# Editing a nanobody against SpoVG

Target, the bacterial putative septation protein SpoVG: MQIRVKIHKVYENKGAMKAVASVTVDEAFVIHGVKLIETANGRFAAMPREVRKDKDGNEVHRDVCHPVSSSARKELEDALFEAFDEAVAQKAE

Starting binder, a 115-residue nanobody: QVQLVESGGGLVQAGGSLRLSCAASGFDFGNSWMYWYRQAPGKEREWVAAIYPGVGYTEYADSVKGRFTISRDNAKNTVYLQMNSLKPEDTAVYYCYVDYYGPYWGQGTQVTVSA

The predicted pose of the binder on its target:
Amino acid sequence: MQIRVKIHKVYENKGAMKAVASVTVDEAFVIHGVKLIETANGRFAAMPREVRKDKDGNEVHRDVCHPVSSSARKELEDALFEAFDEAVAQKAE
Amino acid sequence: QVQLVESGGGLVQAGGSLRLSCAASGFDFGNSWMYWYRQAPGKEREWVAAIYPGVGYTEYADSVKGRFTISRDNAKNTVYLQMNSLKPEDTAVYYCYVDYYGPYWGQGTQVTVSA
Repeated sequence: MQIRVKIHKVYENKGAMKAVASVTVDEAFVIHGVKLIETANGRFAAMPREVRKDKDGNEVHRDVCHPVSSSARKELEDALFEAFDEAVAQKAE
Repeated sequence: QVQLVESGGGLVQAGGSLRLSCAASGFDFGNSWMYWYRQAPGKEREWVAAIYPGVGYTEYADSVKGRFTISRDNAKNTVYLQMNSLKPEDTAVYYCYVDYYGPYWGQGTQVTVSA
């Protein structure tokens, strides 16, 4: 799986949210609004989420998309983390 | 078949504490966001808290920040809501929720906070 990441914003004082990015998969699909979240225990790629109504009219959250295997999630996250680390290093110049 | 079973509700005085549990089964709990919602009489069901499967990441509605703590135990397939400094306006039925190829709710557990 080919993953390309574009970091749109790097945050310094927005709590656990460190970046917002677009992720291109296999040069074929782009996922906008992927966020890098980091806590003391590690970091992950948060998928874009939407609020929608369930069949009973309750407003609920759901991921718009998600990796369907642990290897796909790792590939996406590794690419996101690498792009973020590079963006941070360039700002530190 | 996704199942969510809440427990731990009850009657408590304002300023008190309760800990809710949600026992989960029938889905990939260890890789799913888990949520708490609540519904007061005559009101729409509202989001309370969310927890990501890893790294200790949590989110809270503004009305409960600093008072409520969501947590999970992946070994027990259980999510918790520690509710401190309870107020009468926290009175509601509390629901555990997951989206796992569609929305699933528990039956709810009643929390009643008296003045």

Numbering runs sequentially along each chain rather than by an antibody scheme. Every structure and binding effect described here is computed, not measured.

The site is mostly strands and loops. The binder's CDR2 covers target Ile37, Thr39 and Phe44, while its Trp33, Tyr35 and Glu59 meet target Arg49. CDR3 and the framework lie along the target stretch from Asp54 to His66. Each variant is compared with the baseline, the best design so far.

## Y52F and D99A

Y52F with D99A is strongly disfavored by the calculation. In the baseline, CDR2 Tyr52 rests on target Phe44 and CDR3 Asp99 on target Arg62. Removing a hydroxyl and a negative charge leaves no reliable pose, and the two effects cannot be separated.

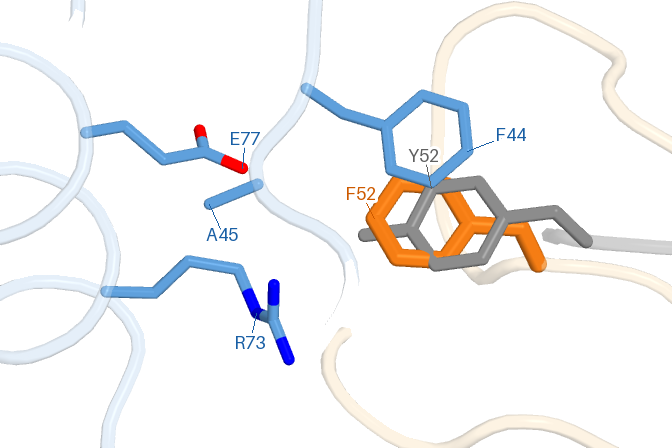
Y52F near target Phe44 and Arg73, with the old side chain gray, the new one orange and target residues blue. Only one of the repeated predictions is pictured each time, with dashes for its possible hydrogen bonds; the description keeps to bonds found in a majority of the models.

## Y52W

Y52W is predicted to boost binding. Tryptophan keeps the contact with target Phe44 and also reaches Arg73 in a helix. Its larger ring system probably suits both an aromatic neighbor and arginine's flat, charged end. This becomes the baseline.

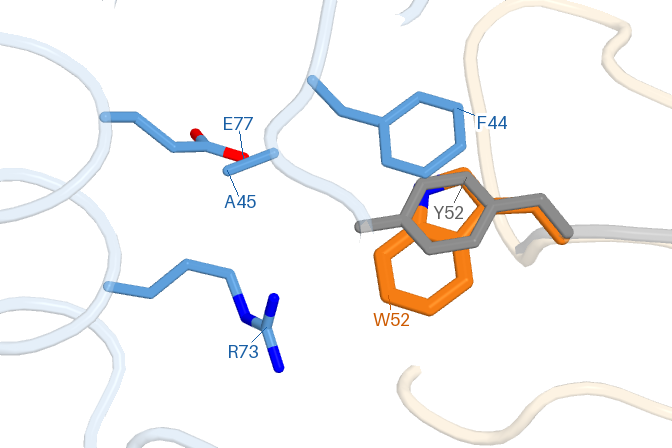
Y52W with target Phe44, Ala45, Arg73 and Glu77.

## W52Y and P53V

With W52Y and P53V, predicted binding is about unchanged. Tyr52 gives up target Arg73, but binder Asn31 picks it up, which may compensate. Neither proline nor valine at CDR2 position 53 touches the target steadily. The baseline stays.

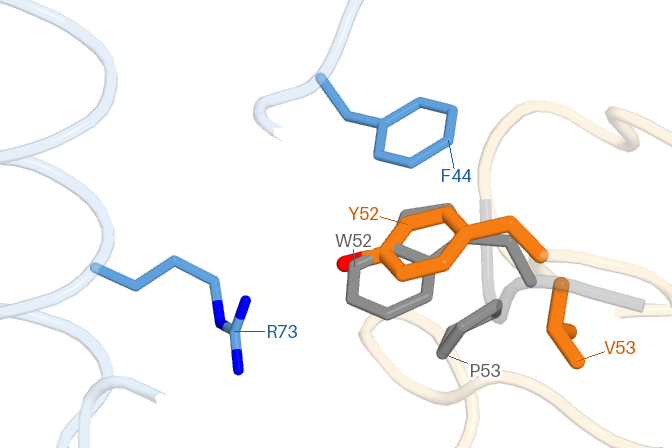
W52Y and P53V with target Phe44 and Arg73.

## W33R, Y97R and D99R

W33R, Y97R and D99R make a much poorer predicted binder, with no dependable pose. CDR1 Trp33 lay against target Arg49, CDR3 Tyr97 against Val60 and His61, and Asp99 against Arg62. Adding arginines beside the target's own plausibly causes repulsion.

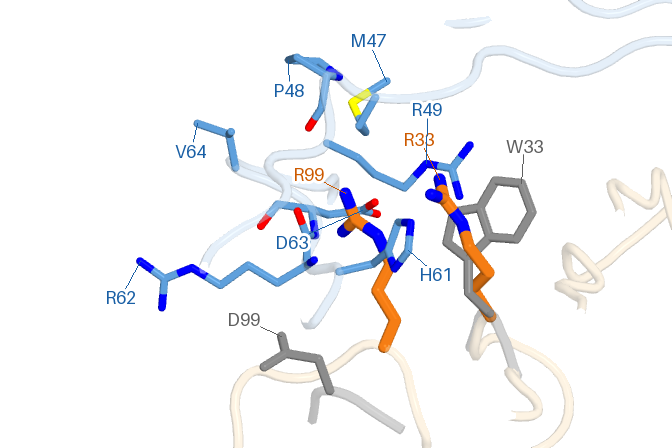
W33R and D99R laid onto the baseline pose, near target Arg49, Arg62 and Asp63.

## G56V, Y97E and D99G

Combining G56V, Y97E and D99G is predicted to diminish binding sharply. CDR2 Gly56 only grazed target Asn41, while the other edits remove the ring beside Val60 and the acid beside Arg62. No clear pose emerges to show which matters.

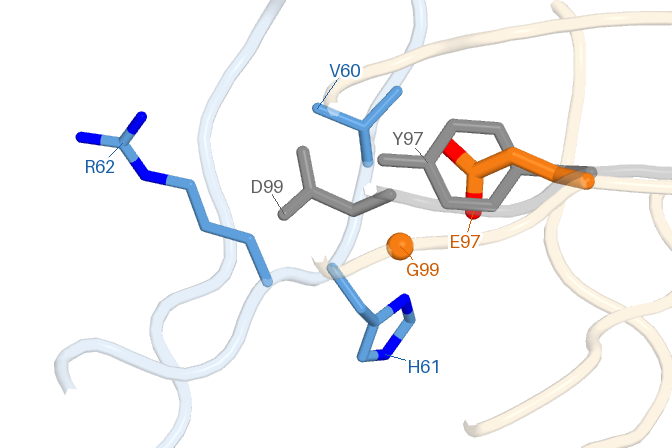
Y97E and D99G laid onto the baseline pose, near target Val60, His61 and Arg62.

## S32N and Y97N

S32N with Y97N is strongly favored by the calculation. Neither asparagine contacts the target steadily, and Tyr97's packing on target Val60 and hydrogen bond to the His61 backbone disappear. Elsewhere, binder Asp28 gains a hydrogen bond to target Ser70, Asn31 meets Arg73, and framework Glu44 meets Gly57.

The nanobody may be settling differently, although the contacts neither fully explain the gain nor assign it to one edit. Both edits enter the baseline.

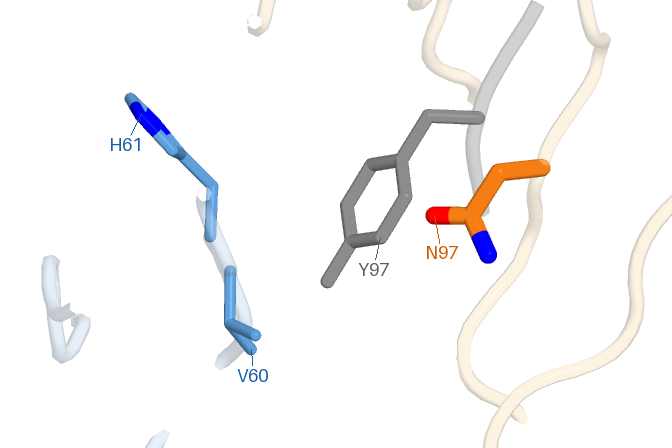
Y97N with target Val60 and His61.

## N31I

N31I leaves predicted binding roughly level. This CDR1 residue trades packing on target Arg73 for packing on Val68 and Ser69, plus a backbone hydrogen bond to Arg73. Binder Tyr100 gains a backbone bond to target His66, but Trp33 loses its bond to Asp63. The exchanges seem to cancel, and the edit is set aside.

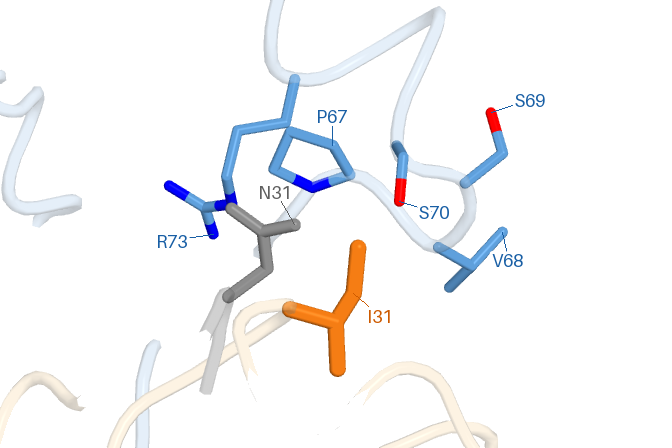
N31I with target Val68, Ser69, Ser70 and Arg73.

## D99V

Predicted binding is much weaker with D99V. Valine still touches target Arg62 but cannot form the salt bridge that Asp99 makes in this baseline. Binder Trp47 also loses contact with target Glu59. This single edit suggests that position 99 needs the charge pairing as well as the contact.

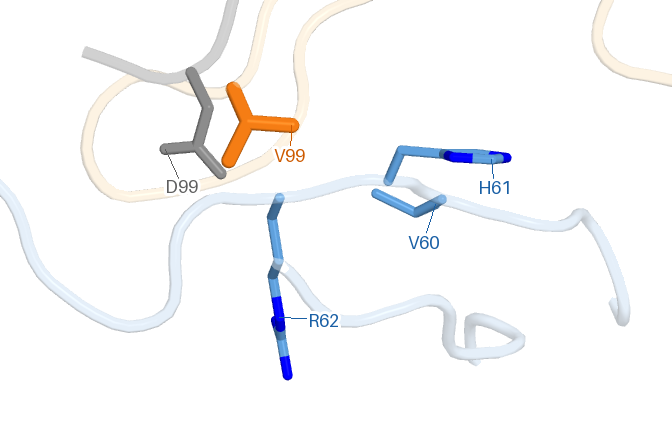
D99V with target Val60, His61 and Arg62.

## Y35S, W52V and D99Y

The calculation heavily disfavors Y35S, W52V and D99Y together, and finds no trustworthy pose. The edits remove CDR1 Tyr35's ring from target His61, Trp52's from Phe44 and Arg73, and the acid from Arg62. Any of these losses could contribute.

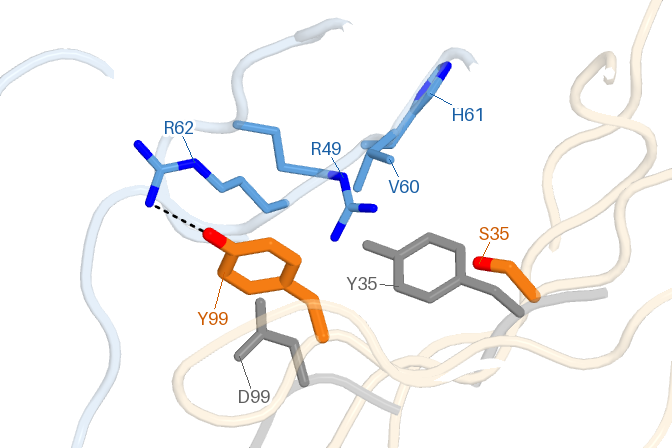
D99Y and Y35S with target Arg49, His61 and Arg62.

## W33P and Y57P

W33P with Y57P gives a far poorer predicted binder, without a settled pose. Trp33 packed on target Phe44 and Arg49 and hydrogen-bonded to Asp63, while CDR2 Tyr57 covered Ala16, Ile37, Thr39 and Phe44. Prolines offer much less surface and may distort the backbone.

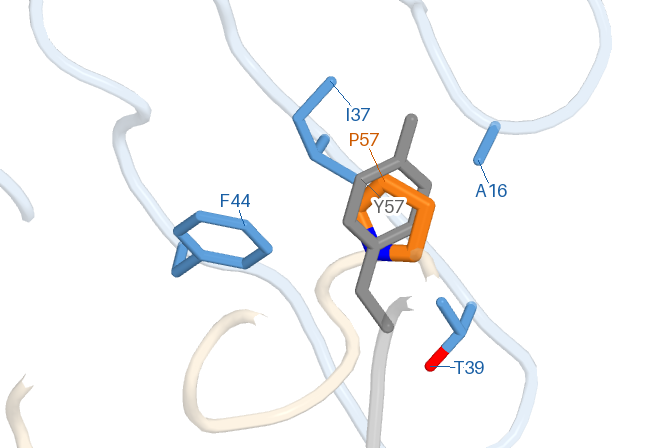
Y57P laid onto the baseline pose, near target Ala16, Ile37, Thr39 and Phe44.

## W33D and D99W

After W33D and D99W, predicted binding is far weaker and the pose uncertain. Asp33 might pair with target Arg49, but it lacks a ring for Phe44 and brings negative charge toward Asp63. Trp99 cannot replace the salt bridge to Arg62.

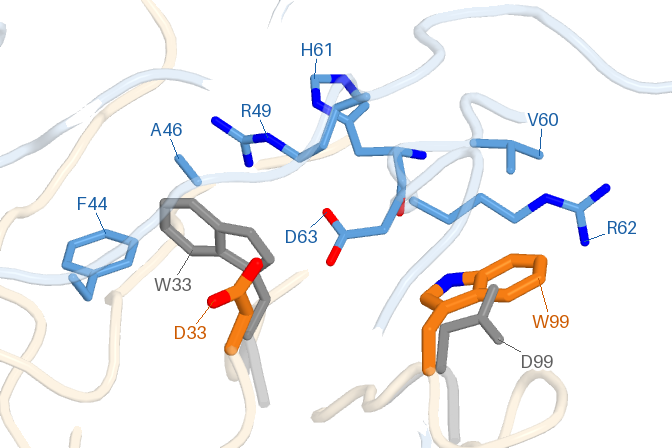
W33D and D99W laid onto the baseline pose, near target Phe44, Arg49, Arg62 and Asp63.

## N31I, V55I and Y100L

N31I, V55I and Y100L are together favored by the calculation. Ile31 packs on target Ser70 and Arg73, though binder Asp28 loses its bond to Ser70. CDR2 Ile55 keeps valine's contacts with target Asn41, Gly42 and Phe44, but not its backbone bond to Thr39. CDR3 Leu100 bonds through its backbone to target His66, where Tyr100 had no steady contact.

Since N31I alone was neutral, the gain probably involves the other edits or their combination. All three carry forward.

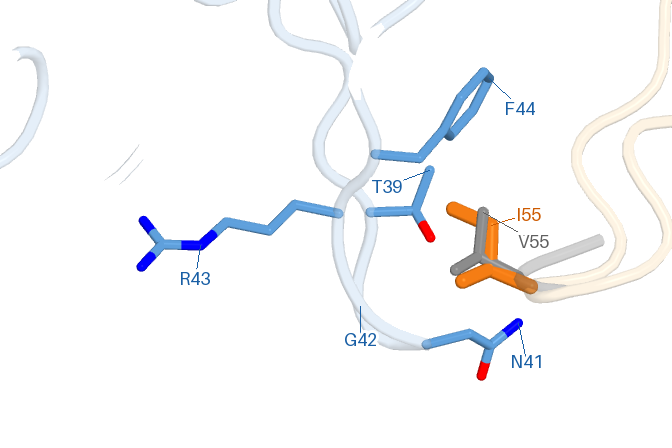
V55I with target Thr39, Asn41, Gly42 and Phe44.

## I55G and Y57H

I55G plus Y57H is predicted to diminish binding greatly, and no convincing pose remains. Glycine removes the side chain against target Asn41, Gly42 and Phe44. Histidine is smaller and more polar than tyrosine, so it probably covers the largely nonpolar patch around Ile37 less well.

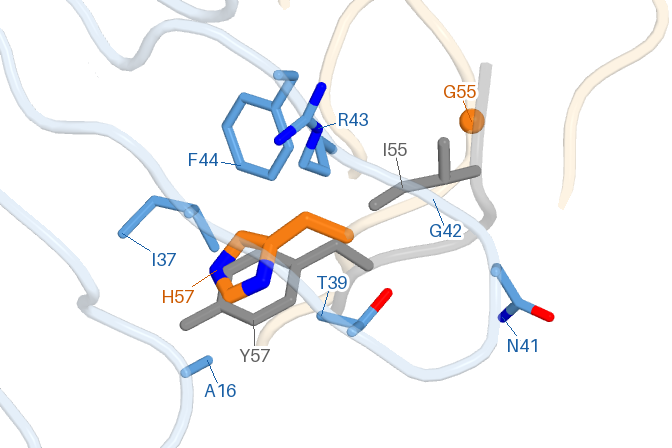
Y57H and I55G with target Ala16, Ile37, Asn41 and Phe44.

## I55W

I55W is a much poorer predicted binder. Tryptophan retains only target Asn41, losing Gly42 and Phe44. Binder Ile31 also comes off target Arg73, and Tyr57 off Ala16. The bulky ring appears to fit badly where compact, branched side chains sit well.

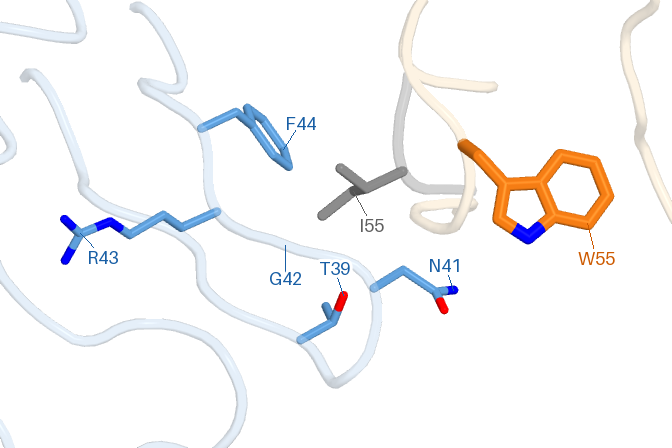
I55W with target Asn41, Gly42 and Phe44.

## Y35F, I55S and Y101D

With Y35F, I55S and Y101D, predicted binding is much weaker and the placement unreliable. Phe35 lacks the hydroxyl for bonding to the target's His61 backbone. Ser55 offers little nonpolar surface to Phe44, and CDR3 Asp101 replaces a ring on Val68 with a charge. Their individual costs are unknown.

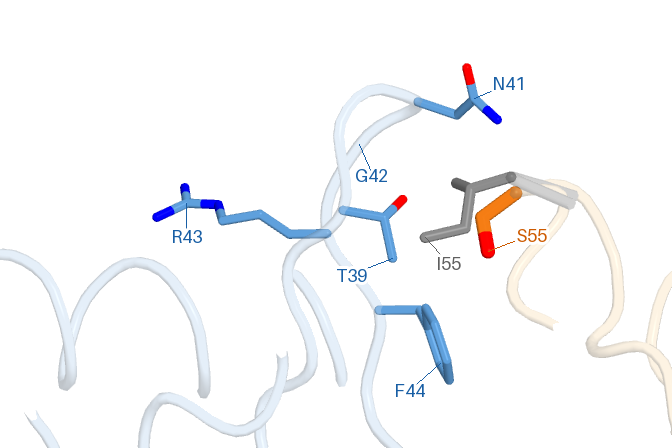
I55S with target Asn41, Gly42 and Phe44.

## W33D, Y35Q and Y57F

W33D, Y35Q and Y57F are strongly disfavored by the calculation. Asp33 forms a salt bridge with target Arg49, but loses Phe44 and sits near the like-charged Asp63. Gln35 keeps the His61 contacts and adds a hydrogen bond to Arg49. Phe57 loses target Ala16, and binder Ile31 and Trp52 both leave Arg73. The new polar bonds apparently cannot offset the lost packing and likely repulsion.

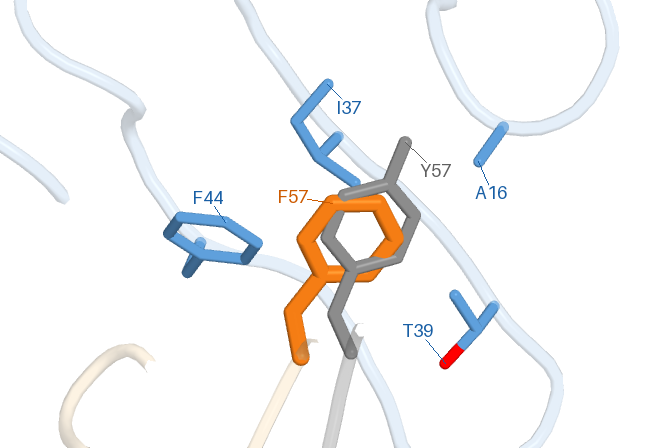
Y57F with target Ala16, Ile37, Thr39 and Phe44.

## D99E and Y101G

D99E with Y101G is predicted to diminish binding markedly. Glu99 keeps the charge and touches target Arg62, yet the salt bridge is gone, suggesting that length matters too. Gly101 loses target Val68 and only brushes His66. Binder Trp33 also loses its bond to target Asp63. Either edit could be responsible.

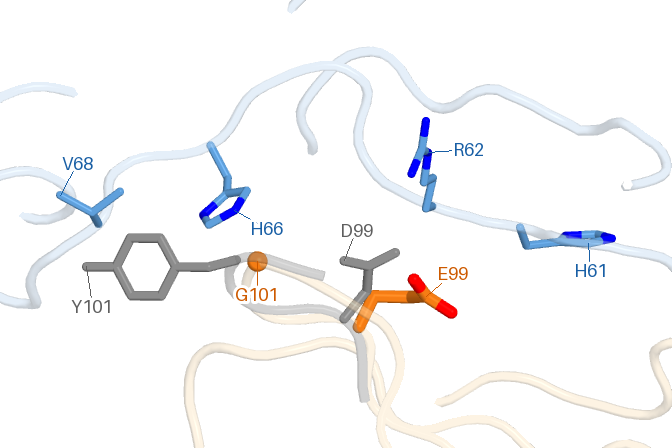
D99E and Y101G with target Arg62, His66 and Val68.

## What this target wants from a binder

The best design carries N31I, S32N, Y52W, V55I, Y97N and Y100L. Its predicted binding is much stronger than the start's, with a confidently modelled interface.

Final sequence: QVQLVESGGGLVQAGGSLRLSCAASGFDFGINWMYWYRQAPGKEREWVAAIWPGIGYTEYADSVKGRFTISRDNAKNTVYLQMNSLKPEDTAVYYCNVDLYGPYWGQGTQVTVSA

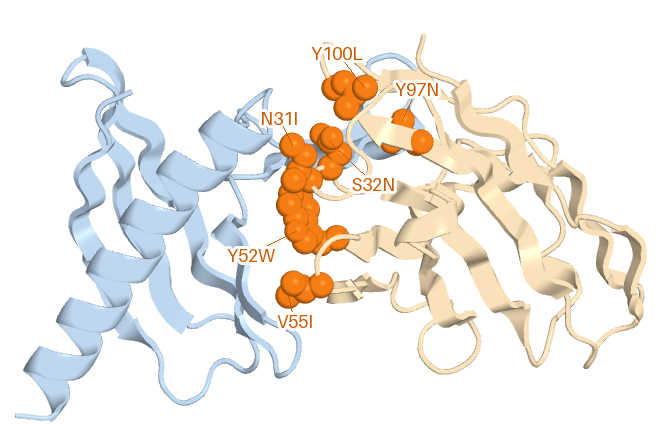
The final complex, with the target pale blue, the binder pale orange and side chains that differ from the start as orange spheres.

The predictions favor surrounding target Phe44 with large rings and one branched aliphatic side chain. Binder Trp52 spans Phe44 and Arg73, Ile55 fits beside Asn41 and Gly42, Tyr57 covers the Ile37 patch, and Trp33 links Phe44, Arg49 and Asp63. Single edits support the choices at 52 and 55, whereas 33 and 57 were changed only in combinations.

They also favor acids opposite two target arginines: Asp99 at Arg62 and the unedited binder Glu59 at Arg49. Binder Tyr35, Tyr37 and Trp47 hold target His61, and Tyr101 covers Val68. Asn32 and Asn97 are favored as a pair despite making no steady contact.

The changes to avoid, by these predictions, are replacing Asp99, putting a very bulky residue at 55 and, less certainly, shrinking 55, placing a charge at 33 or removing the ring at 57 or 101.